# Design review: an antibody Fv against a halobacterial cyclophilin-like protein

The starting design was an antibody Fv whose loops lay across strands and loops of a cyclophilin TM1367-like domain-containing protein from Halobacteria.

Target sequence: MSDLRVTVADRDLEAEWTDDAPETRAALEAALPVAGEATRWGDELYFDLELDAPLENAREAVPEGAIAYWPAGGKLCLFWGPTPASEDGEPRAAAPVTVVGRVTDTEPLDELDGEARVRLENDRQ

Starting design: VH: EVQLVESGGGLVKPGGSLRLSCAASGFTVSSNFMHWVRQTPEKRLEWVATIDPGGNATYFPDSVKGRFTISRDNAKNSLYLQMNSLRAEDTAVYYCARSVRLDEGTSLKVIAVWGQGTTVTVSS VL: DIVMTQTPLSLSVTPGQPASISCKSSQRVLYYWLFSLLNWYLQKPGQSPQLLIYYASNRASGVPDRFSGSGSGTDFTLKISRVEAEDVGVYYCMQRDNYFYTFGGGTKVEIK

Backbone model:
């Protein structure tokens, strides 16, 4: 079983927490399940989520599948490929974000068209 | 000083091809989002092409997709627009443009630097 | 397709008087990183377009403070508090949706 279930429209994805964002993970985990109507920005979806969390090991360039939190704007973000902020085709946020988790297989998102509802929930036993 | 100078415009018959050039100075084309924007005789502005800083992703509106190609030559610090299967409605002044970061709080960029334009006329 | 509608199509203004230009989008302009992705450009006679306002309300470098932008969602406004002779030209709004850009039809500003 994965740490997290991420549902994008009608697609179910497995994700794992990172270990370098403990305050953000604790805040997000305590808020689960969370969901929102996500806005599309390249190969990123984001929706409003207020968490009491600082930036932790924040960076603009993020790994494929990153689940990230942007405290200044109160956004939970999911990345799986280039965005309009990208410089070399890498997943990239427009400002530093805290990566708190990663979707393990992003292939189901390759065909996603536009905006979608996103839901995260605890998938541990 | 940042400059963009377009060339290669001219008269061409419908169905023909034309290649526009944009010579850049004061910055590196390969490190920037670069664009082509055209202005019709009716003074409408239309975006027609974008190439990303990595140089491998390109974007076009439906009106020109499949007919126009955007590319660059890093050795010459130049941007190109290859226009094929030209139509009368492609008649316009074509501008080369560059996106620039204007806010230090974000890496988002804005189309801010424009060349002087080169005129393309598609007519029988 | 996104349609950007500007009104009025033209404006004839006595020097020193205010001017106001409306830009309406057929769908909500994208809001990302605390910014509406809506810009304004001025094309003076015989010149290329130049950036005037970015992200709805921010003046580009060198733009006088008599220019101001406002709005959100689908409705945006450019105001000139007191029009001067150098302000003549065609004003365009432009929205960005991911990698795609759409300009308004333009508003011509002239001096009486």
């Amino acid at each position: 079983m994965s740490d997290l279930r991420v549902t994008v429209a009608d697609r179910d994805l497995e994700a794992e927490w990172t270990d370098d964002a403990p305050e953000t993970r604790a805040a997000l985990e305590a808020a689960l399940p969370v969901a929102g109507e996500a806005t599309r920005w390249g190969d990123e979806l984001y929706f409003d989520l207020e968490l009491d969390a600082p930036l932790e090991n924040a960076r603009e360039a993020v790994p494929e599948g990153a689940i990230a939190y942007w405290p200044a704007g109160g956004k939970l973000c999911l990345f799986w490929g280039p965005t309009p902020a990208s410089e070399d085709g890498e997943p990239r946020a427009a400002a530093p974000v805290t990566v708190v988790g990663r979707v393990t297989d992003t292939e189901p998102l390759d065909e996603l068209d536009g905006e979608a509802r996103v839901r995260l929930e605890n998938d541990r036993q | 000083e940042v400059q963009l100078v377009e060339s290669g415009g001219g008269l061409v018959k419908p169905g023909g091809s034309l290649r526009l050039s944009c010579a850049a100075s004061g910055f590196t084309v390969s490190s920037n989002f670069m664009h082509w924007v055209r202005q019709t005789p009716e003074k409408r502005l239309e975006w027609v092409a974008t190439i990303d800083p990595g140089g491998n992703a390109t974007y076009f509106p439906d009106s020109v997709k499949g007919r126009f190609t955007i590319s660059r030559d890093n050795a010459k610090n130049s941007l190109y627009l290859q226009m094929n299967s030209l139509r009368a409605e492609d008649t316009a002044v074509y501008y080369c443009a560059r996106s620039v970061r204007l806010d230090e709080g974000t890496s988002l960029k804005v189309i801010a630097v424009w060349g002087q334009g080169t005129t393309v006329t598609v007519s029988s | 397709d996104i349609v950007m509608t500007q009104t009025p199509l033209s404006l004839s203004v006595t020097p020193g008087q205010p001017a106001s230009i409306s830009c309406k989008s057929s769908q909500r302009v994208l809001y990302y990183w605390l910014f509406s992705l809506l810009n304004w450009y001025l094309q003076k006679p015989g010149q290329s377009p130049q950036l005037l306002i970015y992200y709805a309300s921010n003046r580009a470098s060198g733009v006088p403070d008599r220019f101001s932008g406002s709005g959100s969602g689908t409705d945006f406004t450019l105001k000139i508090s007191r029009v001067e002779a150098e302000d003549v030209g065609v004003y365009y709004c432009m929205q960005r949706d991911n990698y795609f850009y759409t300009f308004g039809g333009g508003t011509k500003v002239e001096i009486k």

Numbering is sequential along each chain. Target W41 was surrounded by VL L30, Y32, L37, R96 and N98 and by VH L108. In CDR-L1, VL W33 and L34 rested on target W70. CDR-H3 hydrogen-bonded to the backbone of target A94, while VH F33, VH P53 and VL Y99 met the target loop running from T83 to E87. All structures and binding effects here were computed, and none was measured.

1. The first candidate combined P to H at VH position 53 with W to Q at VL position 33. Predicted affinity was about unchanged, and the starting design remained the baseline. VH H53 added hydrogen bonding to the backbone of target E87, and VH K109 formed a salt bridge with that residue. VL Q33 gave up the tryptophan's packing against target W70 and A95, so gains and losses may have cancelled.

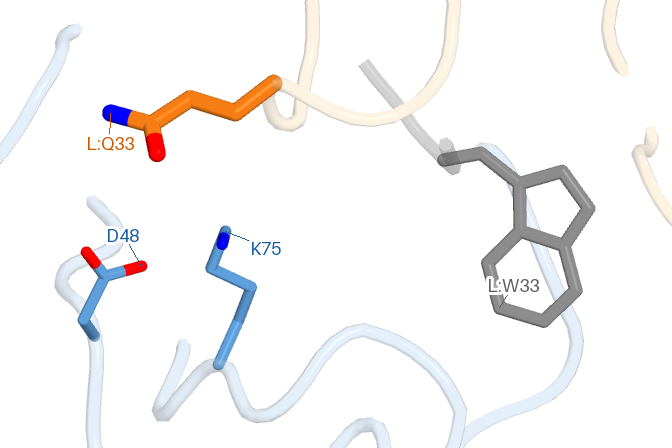
W to Q at VL position 33 near target D48 and K75, with the old binder laid onto the new pose, the old side chain gray, the new one orange and target residues blue. These views use one predicted model apiece and draw its polar contacts as dashes; the discussion ignores those that don't recur across predictions.

2. Two VL replacements, W to F at position 33 and N to D at position 98, were computed to be unfavorable. VL F33 still lay against target W70 and A95. In CDR-L3, D98 kept the hydrogen bond to the backbone of target G42 but lost the one to R40, plausibly because aspartate lacks asparagine's amide donor. VL Y31 also lost its bond to target Y46.

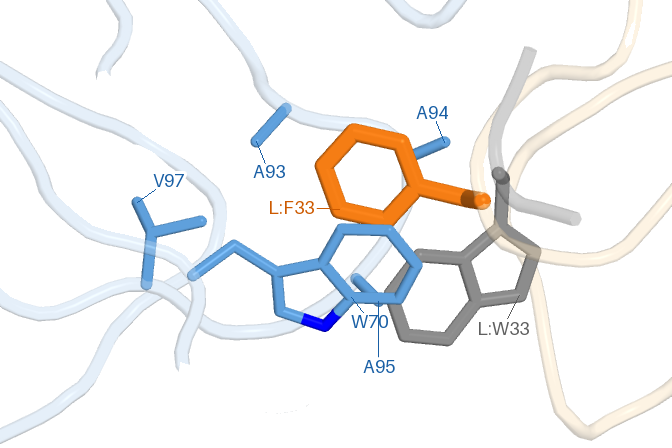
W to F at VL position 33, with target W70, A93, A94, A95 and V97.

3. With S to I at VH position 107 and Y to N at VL position 99, predicted affinity fell sharply. The serine had hydrogen-bonded to the backbone of target A94, and the tyrosine had bonded to target T83 and covered P84. The candidate could not be placed reliably, so losing those interactions is only a possible explanation.

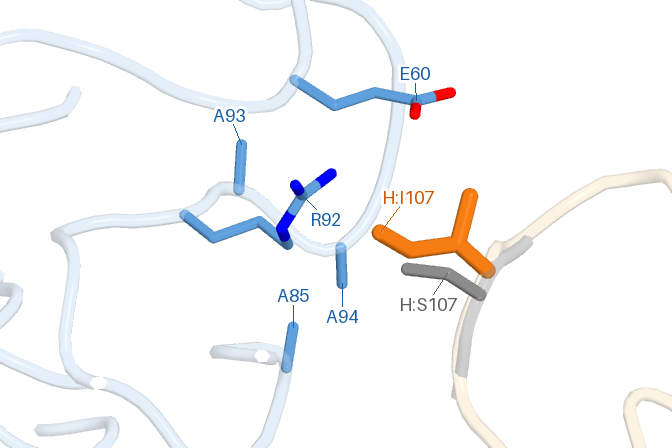
S to I at VH position 107, with target E60, A85, R92, A93 and A94.

4. R to G at VL position 96 and N to L at VL position 98 made the Fv far less likely to bind, by the model. Both original residues had touched target W41, and the asparagine had bonded to the backbone on either side of it. No dependable pose emerged, though glycine has no side chain to pack and leucine's cannot hydrogen-bond.

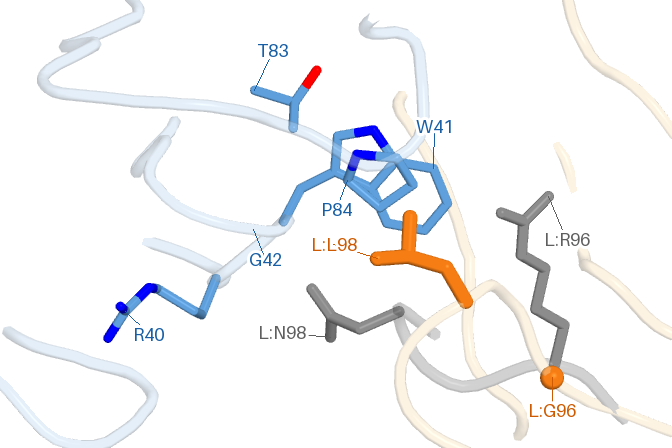
R to G at VL position 96 and N to L at VL position 98, laid onto the earlier pose beside target R40, W41, G42, T83 and P84.

5. F to Y at VH position 33, paired with W to F at VL position 33, outperformed the baseline in silico and took its place. VH F33 had only leaned on target P84, whereas tyrosine, with its added hydroxyl, hydrogen-bonded to the backbone of P84 and S86. VL F33 settled among target W70, K75, C77 and A95, and VH S107 gained a bond to target E60. Candidate 2 had shared the VL replacement, which suggested a role for the tyrosine without isolating it.

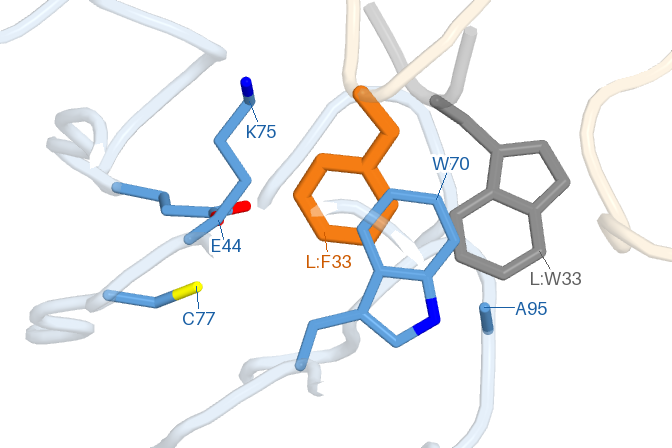
W to F at VL position 33, with target E44, W70, K75, C77 and A95.

6. In VH, G to L at position 55 and G to D at position 105 were computed to be strongly unfavorable. The leucine reached target G89, where glycine had made no lasting contact, and the aspartate only grazed target A94 and A95. VH S107 lost its bond to target E60, and VL L34 left target G73. These modest changes did not fully explain so large a drop.

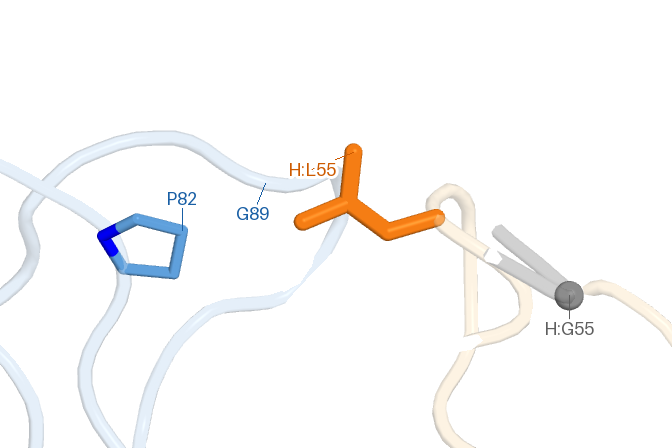
G to L at VH position 55 near target P82 and G89, with the old binder laid onto the new pose.

7. After L to V at VH position 108 and L to R at VL position 34, predicted affinity fell. The shorter valine kept target W41 but no longer reached A94, and the arginine gave up leucine's packing against target W70 and G73. A new salt bridge from VH R101 to target E60 apparently did not make up for the lost nonpolar contact.

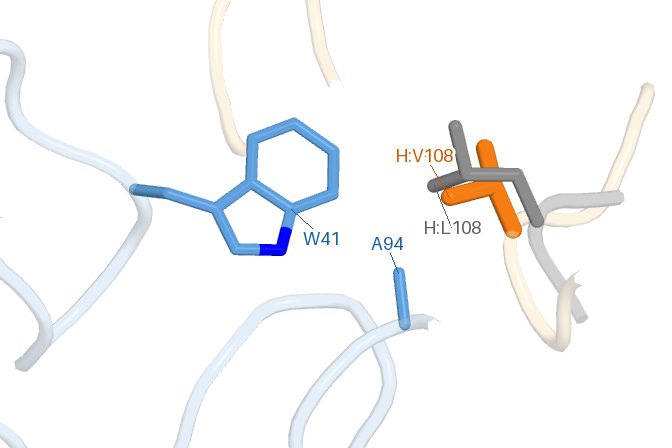
L to V at VH position 108, with target W41 and A94.

8. This candidate carried G to D at VH position 105, T to I at VH position 106 and Y to E at VL position 31. Predicted affinity rose, and it became the baseline. VH D105 and I106 merely brushed the target around A94, and the threonine's hydrogen bond there was gone. VL E31 kept the bond to target Y46, which ran through the binder's backbone. The benefit may have been indirect, since VH K109 gained a salt bridge to target E87 and VL F33 reached target Y46.

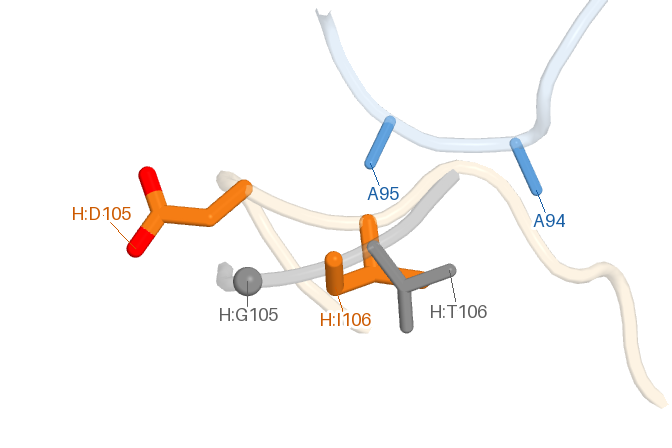
G to D at VH position 105 and T to I at VH position 106, with target A94 and A95.

9. Y to N at VH position 33, S to K at VH position 107 and F to R at VL position 33 together underperformed severely in silico. The old VH residues had hydrogen-bonded to target P84, S86, E60 and A94, and VL F33 had filled the largely nonpolar site beside target W70. A shorter amide and long, charged side chains probably suited these places poorly, but the new pose was too uncertain to tell.

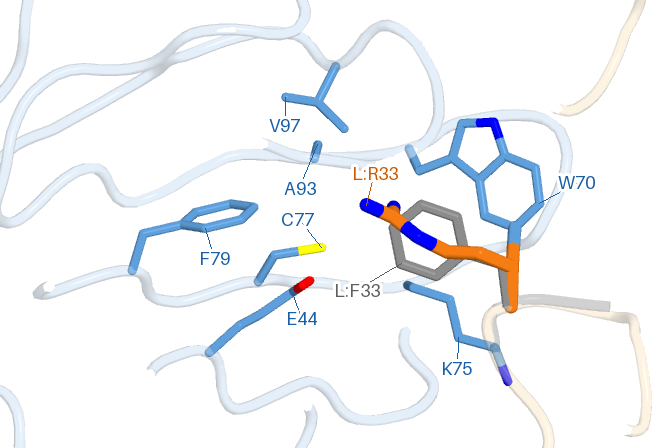
F to R at VL position 33, with target E44, W70, K75, C77, F79, A93 and V97.

10. Replacing Y with L at VL position 32 and L with D at VL position 34 lowered predicted affinity steeply. VL L32 still touched target W41, Y46 and A94 but lacked the tyrosine's hydrogen bonds to E44 and the A94 backbone. VL D34 came away from target W70 and G73. Either loss could have contributed.

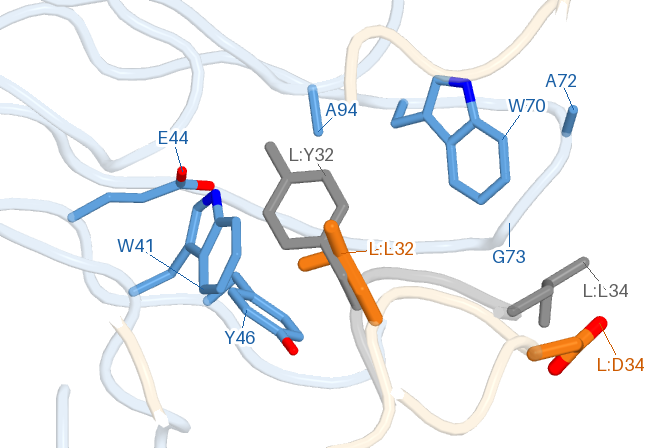
Y to L at VL position 32 and L to D at VL position 34, with target W41, E44, Y46, W70, G73 and A94.

11. A candidate with L to G at VL position 34 and R to Q at VL position 96 was less likely to bind, by the model. Glycine made only slight contact with target W70, as did glutamine with target W41. As in candidates 7 and 10, weaker packing against these tryptophans was a plausible cause. The salt bridge from VH K109 to target E87 also disappeared.

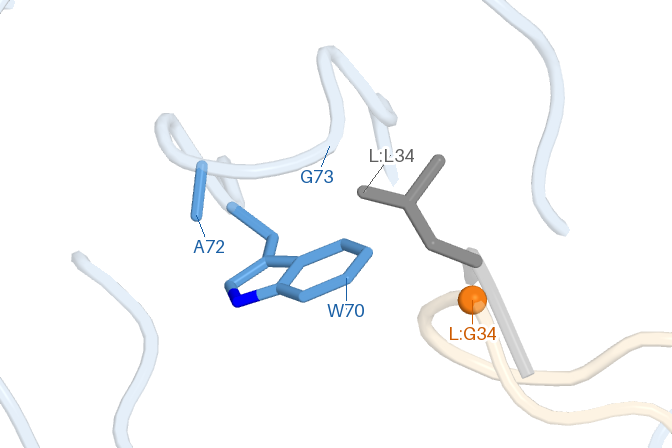
L to G at VL position 34, with target W70, A72 and G73.

12. G to L at VH position 55, this time with N to G at VH position 56, underperformed in silico. Neither original residue had held the target steadily, and afterwards the leucine just skimmed target D88 and G89. The contacts did not explain the result. Taken with candidate 6, it suggested that CDR-H2 might need glycine's backbone freedom at position 55.

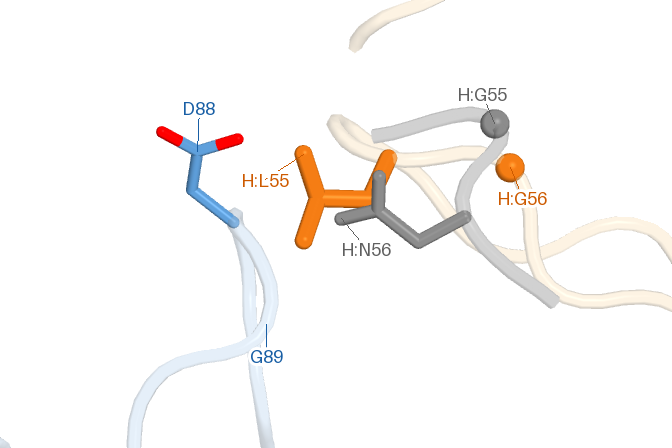
G to L at VH position 55 and N to G at VH position 56 near target D88 and G89, with the old binder laid onto the new pose.

13. In CDR-L1, Y to M at VL position 32 and F to H at VL position 33 were computed to be highly unfavorable. Methionine stayed against target W41 and Y46 but lost the hydrogen bonds to E44 and A94. Histidine retained only target W70, letting go of Y46, K75, C77, A95 and V97, perhaps because its ring was too small and polar.

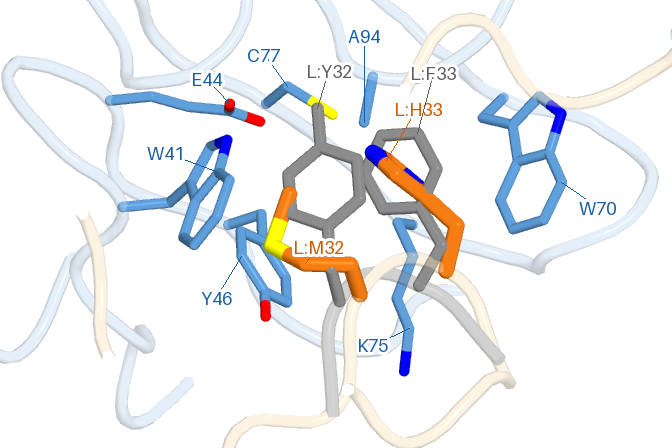
Y to M at VL position 32 and F to H at VL position 33, with target W41, E44, Y46, W70, K75, C77 and A94.

14. I to S at VH position 106 and F to Y at VL position 33 brought a large fall in predicted affinity. Both gained hydrogen bonds, the serine to the backbone of target A94 and the tyrosine to target E44. However, the ring left target K75, A95 and V97, and VL Y32 lost its bond to target A94. Accommodating the new hydroxyls may have cost more than their bonds returned.

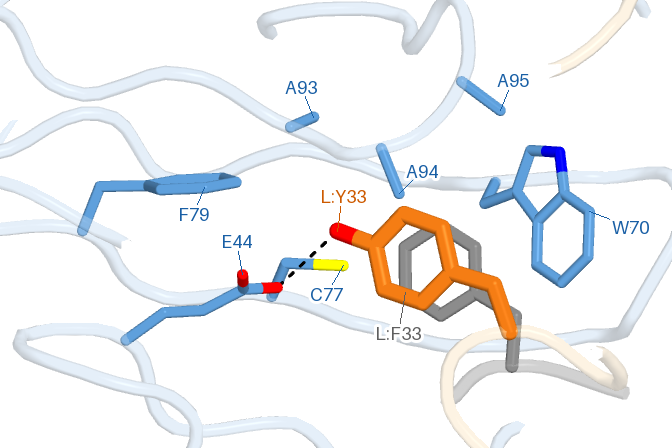
F to Y at VL position 33, with target E44, W70, C77, F79, A93, A94 and A95.

15. S to A at VH position 99 and S to I at VL position 36 made the Fv more likely to bind, by the model, and both were kept. Neither position had stable contact with the target before or after. Elsewhere, VH G54 gained a backbone hydrogen bond with target E87 and VH I106 closed onto target A94, while the VH K109 salt bridge was lost. The replacements may have adjusted how the loops were supported.

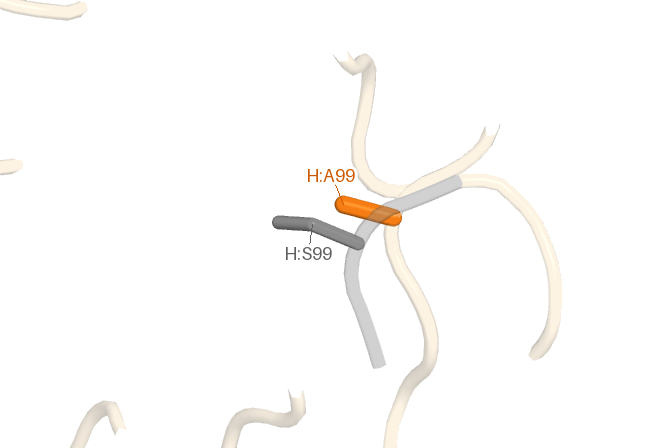
S to A at VH position 99, with no target residue near enough to be drawn.

Candidate 15 was the best design overall, with predicted affinity far above the start and a confidently modeled interface.

Final design: VH: EVQLVESGGGLVKPGGSLRLSCAASGFTVSSNYMHWVRQTPEKRLEWVATIDPGGNATYFPDSVKGRFTISRDNAKNSLYLQMNSLRAEDTAVYYCARAVRLDEDISLKVIAVWGQGTTVTVSS VL: DIVMTQTPLSLSVTPGQPASISCKSSQRVLEYFLFILLNWYLQKPGQSPQLLIYYASNRASGVPDRFSGSGSGTDFTLKISRVEAEDVGVYYCMQRDNYFYTFGGGTKVEIK

In VH it carried F to Y at position 33, S to A at 99, G to D at 105 and T to I at 106. In VL it carried Y to E at position 31, W to F at 33 and S to I at 36.

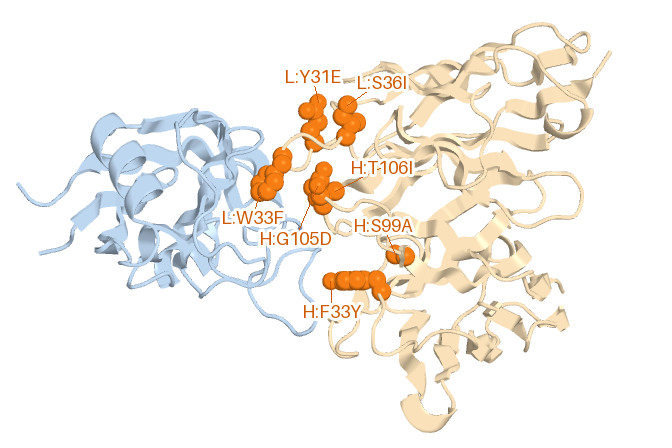
The final complex, with the target pale blue, the binder pale orange and side chains that differ from the start as orange spheres.

No replacement was tried alone, so preferences at single positions remain inferences. The predictions favored close packing around both target tryptophans: VL Y32, R96 and N98 and VH L108 at W41, and phenylalanine at VL 33 with leucine at VL 34 at W70. They also favored side chains able to donate hydrogen bonds: VL Y32 to target E44 and A94, VL N98 to target R40 and G42, VH Y33 to target P84 and S86, and a small VH S107 to target E60 and A94. They weighed against arginine, histidine or tyrosine at VL 33, charge or glycine at VL 34, loss of the tyrosine at VL 32, and bulk at VH 55 or 107. Extra polar contacts brought no predicted gain when packing around W41 or W70 was given up with them.